The binder covers a patch of Holliday junction resolvase where several strands, bearing aromatic and aliphatic side chains, meet a glycine-rich loop and a phenylalanine-rich loop. It is a 66-residue helical minibinder. Every structure and outcome here reflects a computer's prediction of the interface rather than an experiment.

Target sequence: MFSNKKGYRVERKIRLMLSESGWHVIRSGGSLGEYDLIAFKRKKCVFFQVKSTSKKSLYYYGYSKPSFFGFPFLLVVDFGYGNIRILKPKKRVRSTEGEKFKEYLRKNT

Starting binder: MELSSDAEVLEEIAKRLPPSILDGFLHYMDEKYGDSFQPDPENAEEQAEELIEEYRKFLEERRKKQ

Here is the predicted structure of the unmutated complex.
Amino acid sequence: MFSNKKGYRVERKIRLMLSESGWHVIRSGGSLGEYDLIAFKRKKCVFFQVKSTSKKSLYYYGYSKPSFFGFPFLLVVDFGYGNIRILKPKKRVRSTEGEKFKEYLRKNT
Amino acid sequence: MELSSDAEVLEEIAKRLPPSILDGFLHYMDEKYGDSFQPDPENAEEQAEELIEEYRKFLEERRKKQ
């Protein structure tokens, strides 16, 4: 289990949103930390790291490459109040950056 | 954002490994191959088995050095 209850709840929300959109989702076994979720749809795979913050910016110090094992690696940030963003990893993520996660899911229906 | 295709190898790997082992496997493969990994969707089952065997041999060698 992660050491942060809020992080667990947000990760679960993102996992359920993916599942409801038709993705097959595998959770990380929990120990290494590069990604939280592996998601599959239509012969495609994406690795996700999920973060949340109550601030207008997130400082991200985790796995920073745009790919993992040759597959896309994306950061999903829940800024609260329905504002969930998805983007390639970067050190500072502002609440207005990236694509809205619901739009990302709709495009990949 | 576009998604990478050719995930069949990774699907075959995920079928064969429990989640706790899968994490270590994927970490090893990302460190070793990174973006140079070339999935072979036409032979995904065979490629998955070969990569898993490679990881198993790595773990055995590491245990012997301890």
């Amino acid at each position: 289990m992660f050491s942060n209850k809020k992080g667990y709840r947000v990760e679960r929300k993102i996992r359920l949103m993916l599942s409801e959109s038709g993705w097959h989702v595998i959770r990380s076994g929990g120990s290494l930390g590069e990604y939280d979720l592996i998601a599959f749809k239509r012969k495609k795979c994406v690795f996700f790291q999920v973060k949340s913050t109550s601030k207008k910016s997130l400082y991200y110090y985790g796995y920073s490459k745009p790919s993992f094992f040759g597959f896309p690696f994306l950061l999903v940030v829940d800024f609260g109040y329905g504002n969930i963003r998805i983007l390639k990893p970067k050190k500072r993520v502002r609440s207005t950056e990236g694509e809205k996660f619901k739009e990302y899911l709709r495009k990949n229906t | 954002m576009e998604l990478s295709s050719d995930a069949e190898v990774l699907e075959e790997i995920a079928k064969r490994l429990p989640p706790s082992i899968l994490d270590g496997f994927l970490h090893y493969m990302d460190e070793k191959y990174g973006d140079s990994f070339q999935p072979d969707p036409e032979n995904a089952e065979e490629q998955a088995e070969e990569l898993i065997e490679e990881y198993r041999k790595f773990l055995e060698e590491r245990r012997k050095k301890q």

At the outset, the binder's first helix lies against target Phe40, Cys45, Phe47 and Phe71, while its second runs from the loop around target Gly29 to Phe68 and Phe69. Each step mutates the reference, meaning the best binder so far, and is judged against it.

## Step 1: Glu11Phe

Glu11, in the binder's first helix, packs against target Phe40. The Glu11Phe variant is predicted to bind less tightly than the reference and is set aside. The new ring touches both Phe40 and His24 of the target, an apparently suitable aromatic pairing that does not explain the loss.

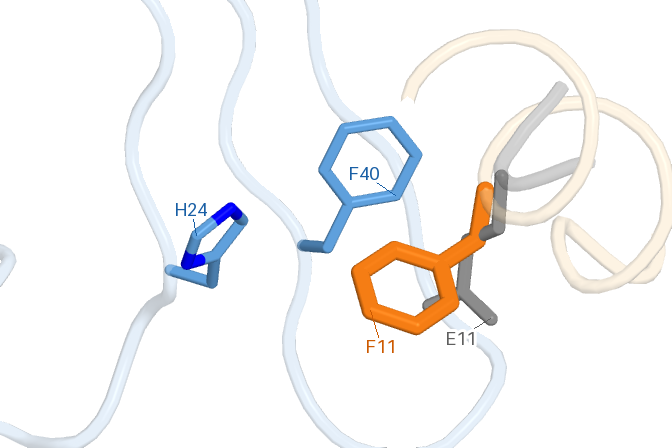
Glu11Phe beside target His24 and Phe40, with the old side chain gray, the new one orange and target residues blue. Each close-up shows one of several predicted models, with close polar atoms joined by dashes; only those that persist from model to model count as bonds in the text.

## Step 2: Glu12Phe

The neighboring Glu12 has no steady contact with the target. Replacing it with phenylalanine hurts predicted binding, so the reference stands. The ring finds no partner either, but binder Ala7 loses its backbone hydrogen bond to target Lys43 as nearby packing rearranges. Any effect is probably indirect.

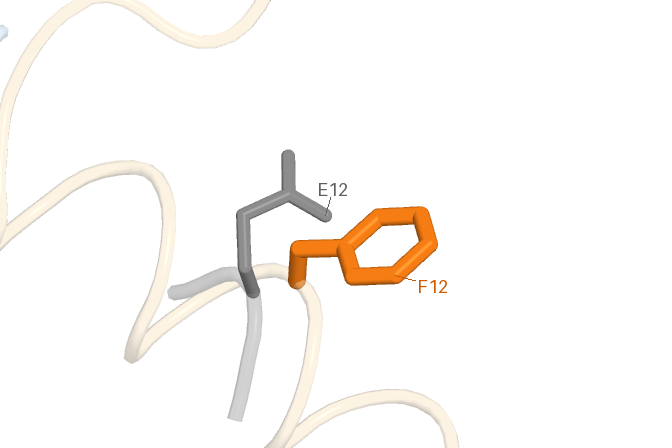
Glu12Phe, with no target residue close enough to draw.

## Step 3: Glu8Gln, Leu10Lys, Met29His, Leu51Trp

Binder Glu8 rests on target Lys43, Leu10 on Phe40, Cys45, Phe47 and Phe71, and Met29 on Phe69. Leu51, in the third helix, makes no steady contact. Following these mutations, the modelled complex is far less stable, and they are discarded. The binder can no longer be placed reliably. Burying a charged lysine in the hydrophobic site of Leu10 is a plausible cause, though it is not tested alone.

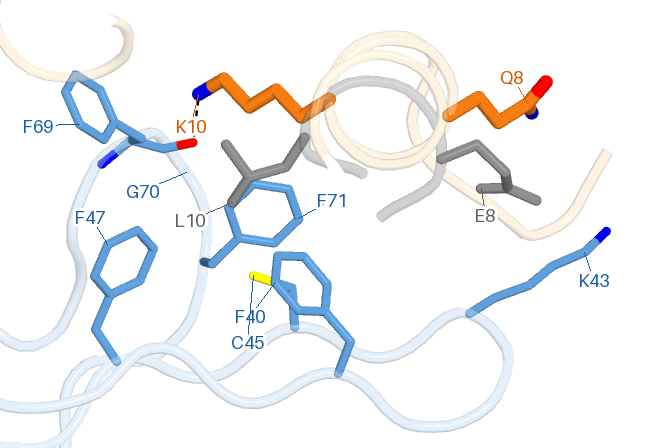
Leu10Lys and Glu8Gln near target Phe40, Lys43, Cys45, Phe47 and Phe71.

## Step 4: Leu22Met

Leu22, in the binder's second helix, grazes target Ile26, Tyr35 and Ile38. With methionine here, the predicted grip tightens, and this variant becomes the reference. Met22 only brushes Tyr35 and Ile38, so added contact does not explain the gain. Its flexible side chain may suit this particular arrangement of the binder.

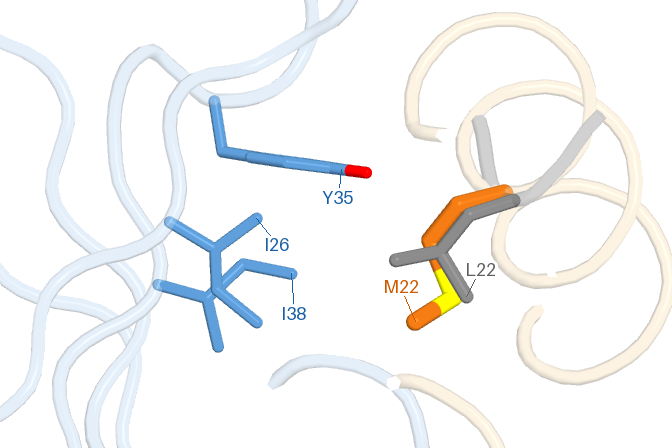
Leu22Met beside target Ile26, Tyr35 and Ile38.

## Step 5: Leu3Glu

In the new reference, Leu3 of the binder's N-terminal loop has no steady target contact. Incorporating Leu3Glu is expected to reduce affinity sharply, and the mutation is not kept. No dependable binding arrangement emerges, a result that the contacts leave unexplained.

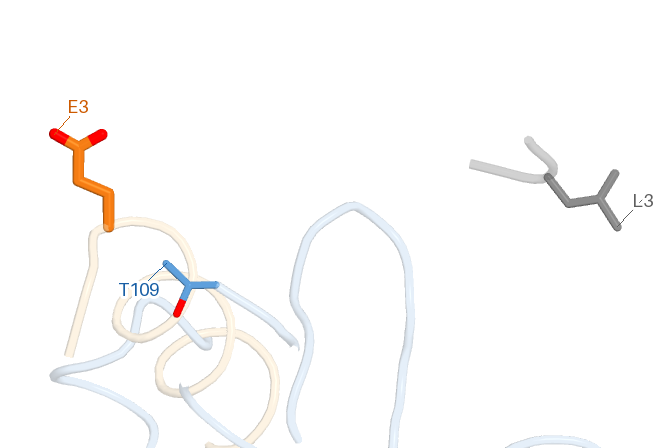
Leu3Glu near target Thr109, with the variant superimposed on the earlier design's pose.

## Step 6: Leu10Val, Glu11Leu, Gly34Asp, Phe37Glu

Binder Leu10 and Glu11 share target Phe40, Gly34 forms a backbone hydrogen bond with target Gly70, and Phe37 lies against target Phe69 and Phe71. The variant's computed interaction loses much of the reference's strength, and it is dropped. Its position on the target becomes uncertain. Valine may underfill the hydrophobic site, aspartate may strain the loop, and glutamate brings charge to an aromatic surface, but these effects cannot be separated.

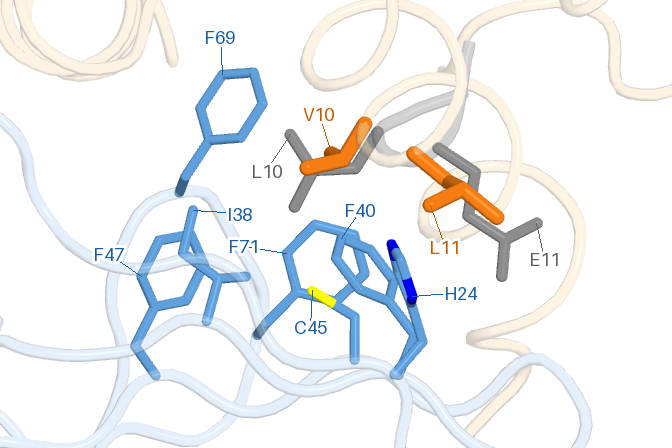
Leu10Val and Glu11Leu near target His24, Phe40, Cys45, Phe47 and Phe71.

## Step 7: Asp6Tyr, Pro19Val, Leu26Asn, Phe37Tyr

Binder Asp6 skims target Lys43, Lys44 and Phe71, and Pro19 skims Arg27 and Gly29. Leu26 packs against target Tyr35, Phe47, Phe68 and Phe69, and Phe37 against Phe69 and Phe71. This variant is predicted to bind far less tightly, leaving the reference unchanged. It has no convincing placement. A polar asparagine among aromatic rings is one likely culprit, although the other mutations may contribute.

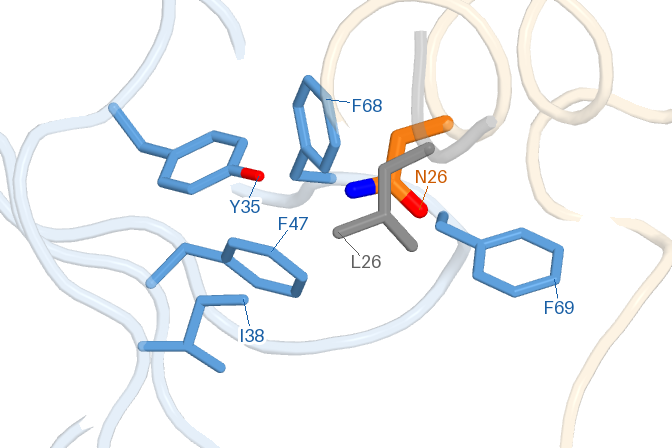
Leu26Asn among target Tyr35, Ile38, Phe47, Phe68 and Phe69, with the variant superimposed on the earlier design's pose.

## Step 8: Glu8Leu

Consider binder Glu8, now only lightly touching target Lys43. Leucine here hurts predicted binding and is rejected. It does pack against the lysine, but this may not repay the loss of a negative charge near a positive one.

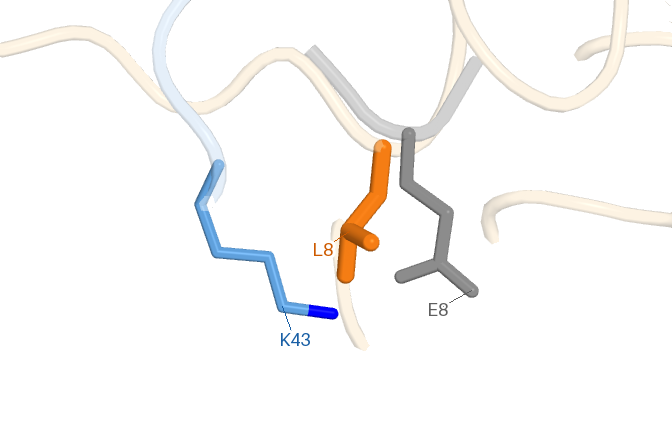
Glu8Leu beside target Lys43.

## Step 9: Met29Ser

Met29, in the binder's second helix, lies against target Phe69. Following Met29Ser, the complex is predicted to be less stable, so methionine stays. Serine still reaches the ring, but offers less nonpolar surface, which may matter in this background.

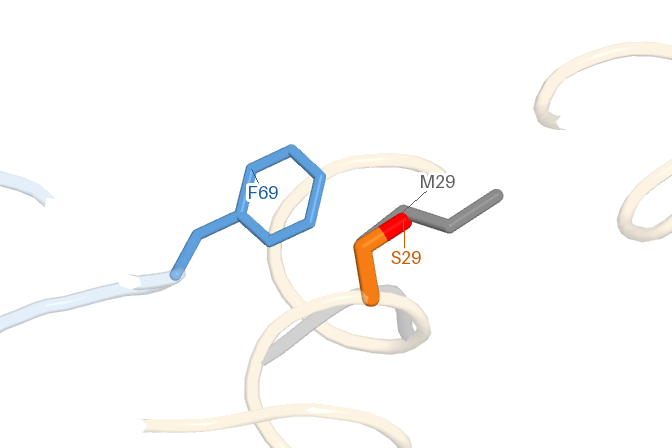
Met29Ser beside target Phe69.

## Step 10: Glu11Phe

Binder Glu11 still packs against target Phe40, and phenylalanine is now tried with Met22 present. The modelled grip loosens greatly, and the reference is retained. Phe11 again touches target His24 and Phe40, and again these contacts do not account for the result.

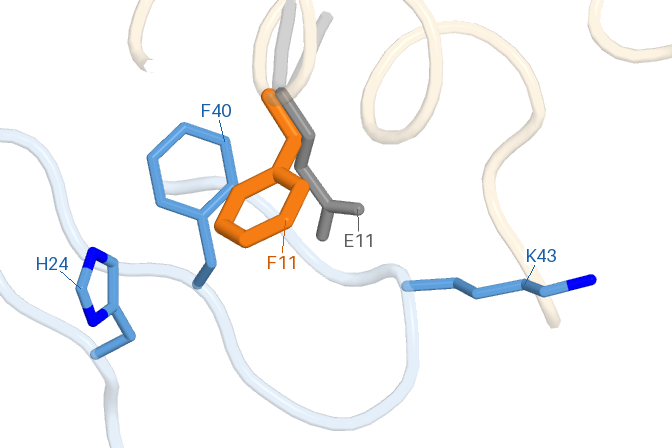
Glu11Phe near target His24, Phe40 and Lys43.

## Step 11: Leu3Glu, Ser5Pro, Glu11Phe, Met29Ser

Binder Leu3 has no steady partner, Ser5 grazes target Lys43, Glu11 rests on Phe40 and Met29 on Phe69. Incorporating all four mutations is expected to boost affinity, and the variant becomes the reference.

Pro5 packs against target Gly70 and Phe71, and Glu3 brushes Pro72. Between them, binder Ser4 now lies against target Lys44 and Pro72 and hydrogen-bonds to the Cys45 backbone. Phe11 touches target His24 and Phe40, while Ser29 keeps Phe69. Proline may stiffen the loop into a shape that fits this surface. However, Ser5Pro is not tested alone, and each companion was unfavorable by itself, so the credit belongs to the combination.

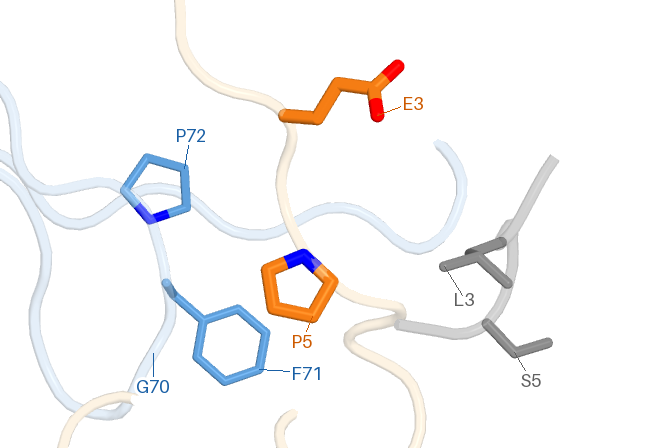
Ser5Pro and Leu3Glu near target Gly70, Phe71 and Pro72, with the old binder superimposed on the new pose.

## Step 12: Glu2Gln, Ser4Ala, Asp23Glu, Asp30Gln

Binder Glu2 forms a salt bridge with target Lys88, and Ser4 holds the contacts just described. Asp23 hydrogen-bonds to target Ser28, Tyr35 and the backbone of Gly29 and Gly30. Asp30 packs against target Phe68 and Phe69 and bonds to the latter's backbone. The variant's predicted interaction is far weaker than the reference's, and it is set aside.

The salt bridge disappears, Ala4 keeps only Pro72, and Gln30 keeps its hydrogen bond without the packing. Glu23 reaches further along the glycine-rich loop, near the like charge of target Glu34. Binder Gly34 and Phe37 also lose their hold on target Gly70 and Phe71, respectively. The losses may be cumulative.

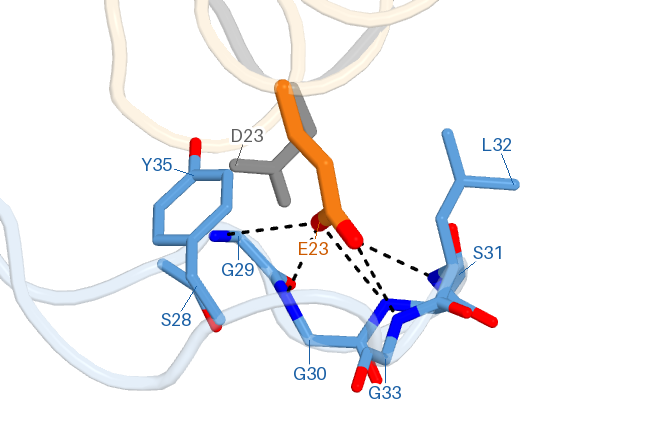
Asp23Glu beside target Ser28 through Gly33 and Tyr35.

## Step 13: Glu3Trp

Binder Glu3 makes glancing contact with target Pro72. The Glu3Trp variant is predicted to bind much less tightly and is discarded. Tryptophan finds no steady partner, and binder Ser4 loses its contacts with target Lys44, Cys45 and Pro72. The bulky ring may unseat the loop.

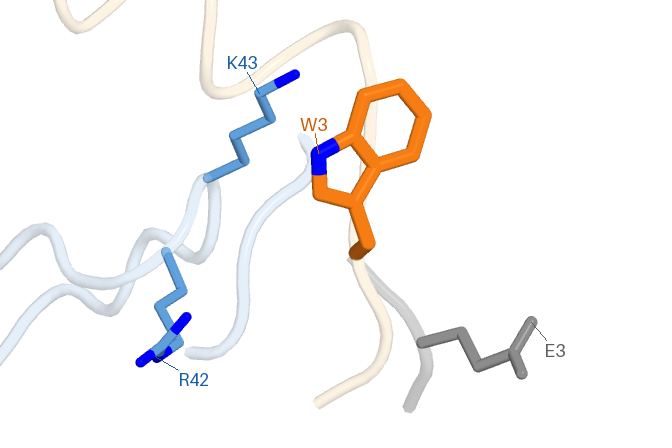
Glu3Trp near target Arg42 and Lys43, with the old binder superimposed on the new pose.

## Step 14: Glu12Phe

Now return to binder Glu12, still without a steady partner. Phenylalanine leaves predicted binding essentially unchanged and is not adopted. The ring again makes no lasting contact, and this time the surrounding interface holds, suggesting that its earlier cost depended on the background.

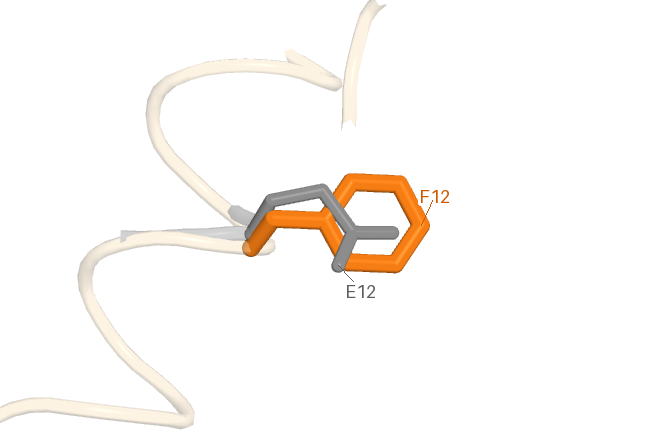
Glu12Phe, with no target residue within drawing range.

## Step 15: Met22Leu

Binder Met22 now packs against target Ile38. Following a return to leucine, the computed complex is more stable, and this variant becomes the reference. Leu22 also packs against Ile38, while binder Leu10 loses contact with target Phe69. These contacts do not explain the gain. Since the opposite exchange helped in step 4, the preference probably depends on the mutations acquired in between.

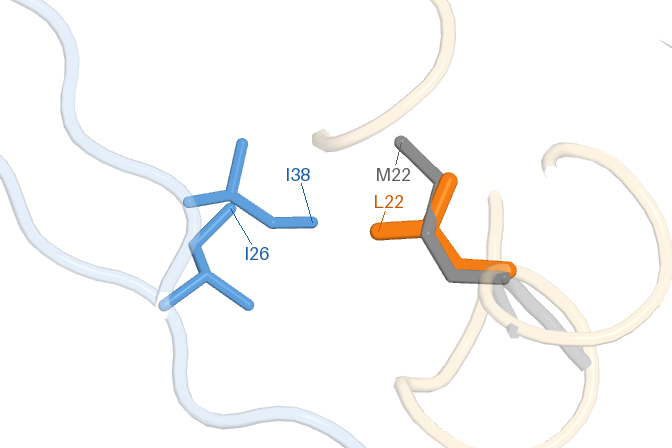
Met22Leu beside target Ile26 and Ile38.

## Step 16: Asp23Glu

Binder Asp23 hydrogen-bonds to target Ser28, Tyr35 and the backbone of Gly29 and Gly30. With glutamate, the predicted grip neither tightens nor loosens appreciably, so aspartate stays. The longer side chain bonds to the target backbone from Gly30 through Gly33 and to Ser31. This loop apparently accommodates a carboxylate at either reach, so Asp23Glu alone is unlikely to explain step 12.

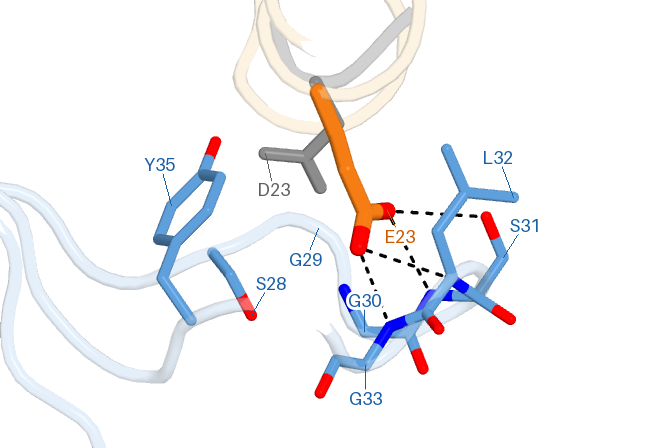
Asp23Glu alongside target Ser28 through Gly33 and Tyr35.

## Step 17: Pro5Asp

Binder Pro5 lies against target Gly70 and Phe71. Incorporating Pro5Asp is expected to reduce affinity greatly, and proline is retained. Aspartate forms a salt bridge with target Lys43, but the proline's packing disappears, as do the contacts of binder Ser4. An exposed charge pair seems a poor substitute for a rigid, well-seated loop.

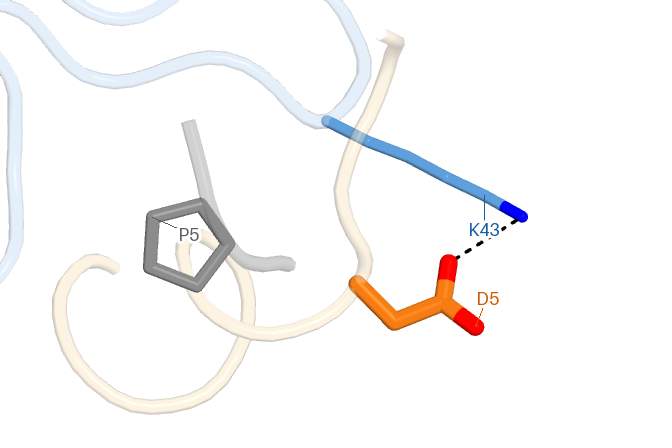
Pro5Asp beside target Lys43, with the old binder superimposed on the new pose.

## Step 18: Ser4Thr

Binder Ser4 packs against target Lys44 and Pro72 and hydrogen-bonds to the Cys45 backbone. The Ser4Thr variant's modelled interaction keeps about the strength of the reference, which stays in place. Thr4 retains only Pro72, but binder Asp6 and Ala7 gain packing on target Lys43, and Leu10 regains Phe69. These may compensate, suggesting that the hydrogen bond is dispensable.

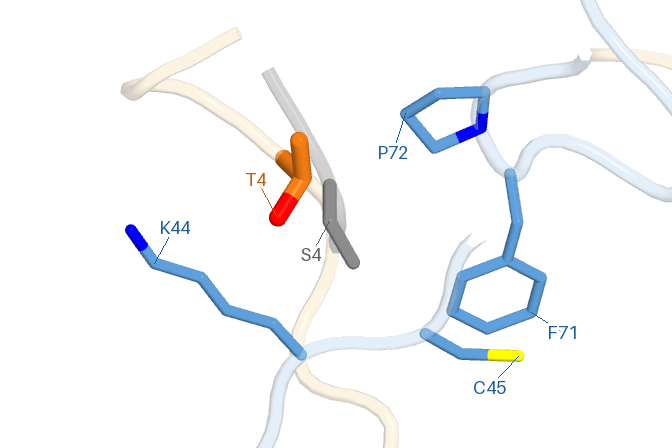
Ser4Thr near target Lys44, Cys45, Phe71 and Pro72.

## What the target asks of a binder

The best design is the reference from step 15, carrying Leu3Glu, Ser5Pro, Glu11Phe and Met29Ser. It is predicted to bind far better than the starting binder, with a confidently modelled interface.

Final binder: MEESPDAEVLFEIAKRLPPSILDGFLHYSDEKYGDSFQPDPENAEEQAEELIEEYRKFLEERRKKQ

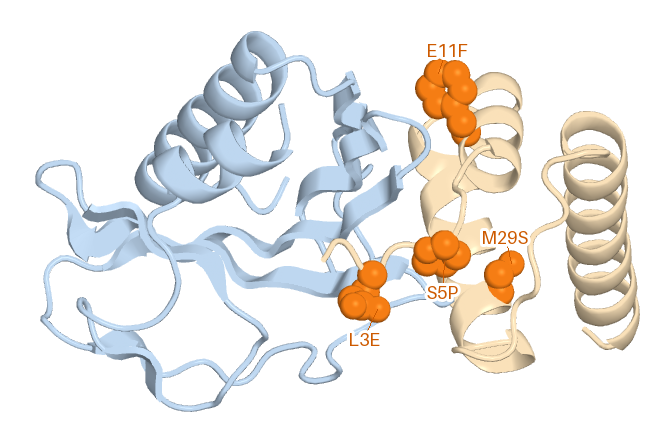
The final complex, with the target pale blue, the binder pale orange and side chains that differ from the start as orange spheres.

The predictions favor hydrophobic cover for the target's aromatic patch. Binder Leu10 meets target Phe40, Cys45, Phe47 and Phe71, Leu26 meets Phe47, Phe68 and Phe69, and Phe37 meets Phe69 and Phe71. Every variant altering these positions fares badly, although always with other mutations present. At binder position 22, leucine or methionine suits target Ile38, depending on context.

Around this patch, the models favor a carboxylate at binder position 23 for the glycine-rich loop, and retain the hydrogen bonds from binder Asp30 and Gly34 to the target backbone at Phe69 and Gly70. The N-terminal loop does best with Pro5 against target Phe71 and serine or threonine at position 4. Binder Glu3, Phe11 and Ser29 are supported only as part of their combination with Pro5.

The predictions argue against polar or charged replacements in the hydrophobic center, tryptophan at position 3, leucine in place of Glu8, and trading Pro5 for a salt bridge. They also caution against choosing a mutation for its added contacts, since the same side chain can fare differently as the rest of the binder changes.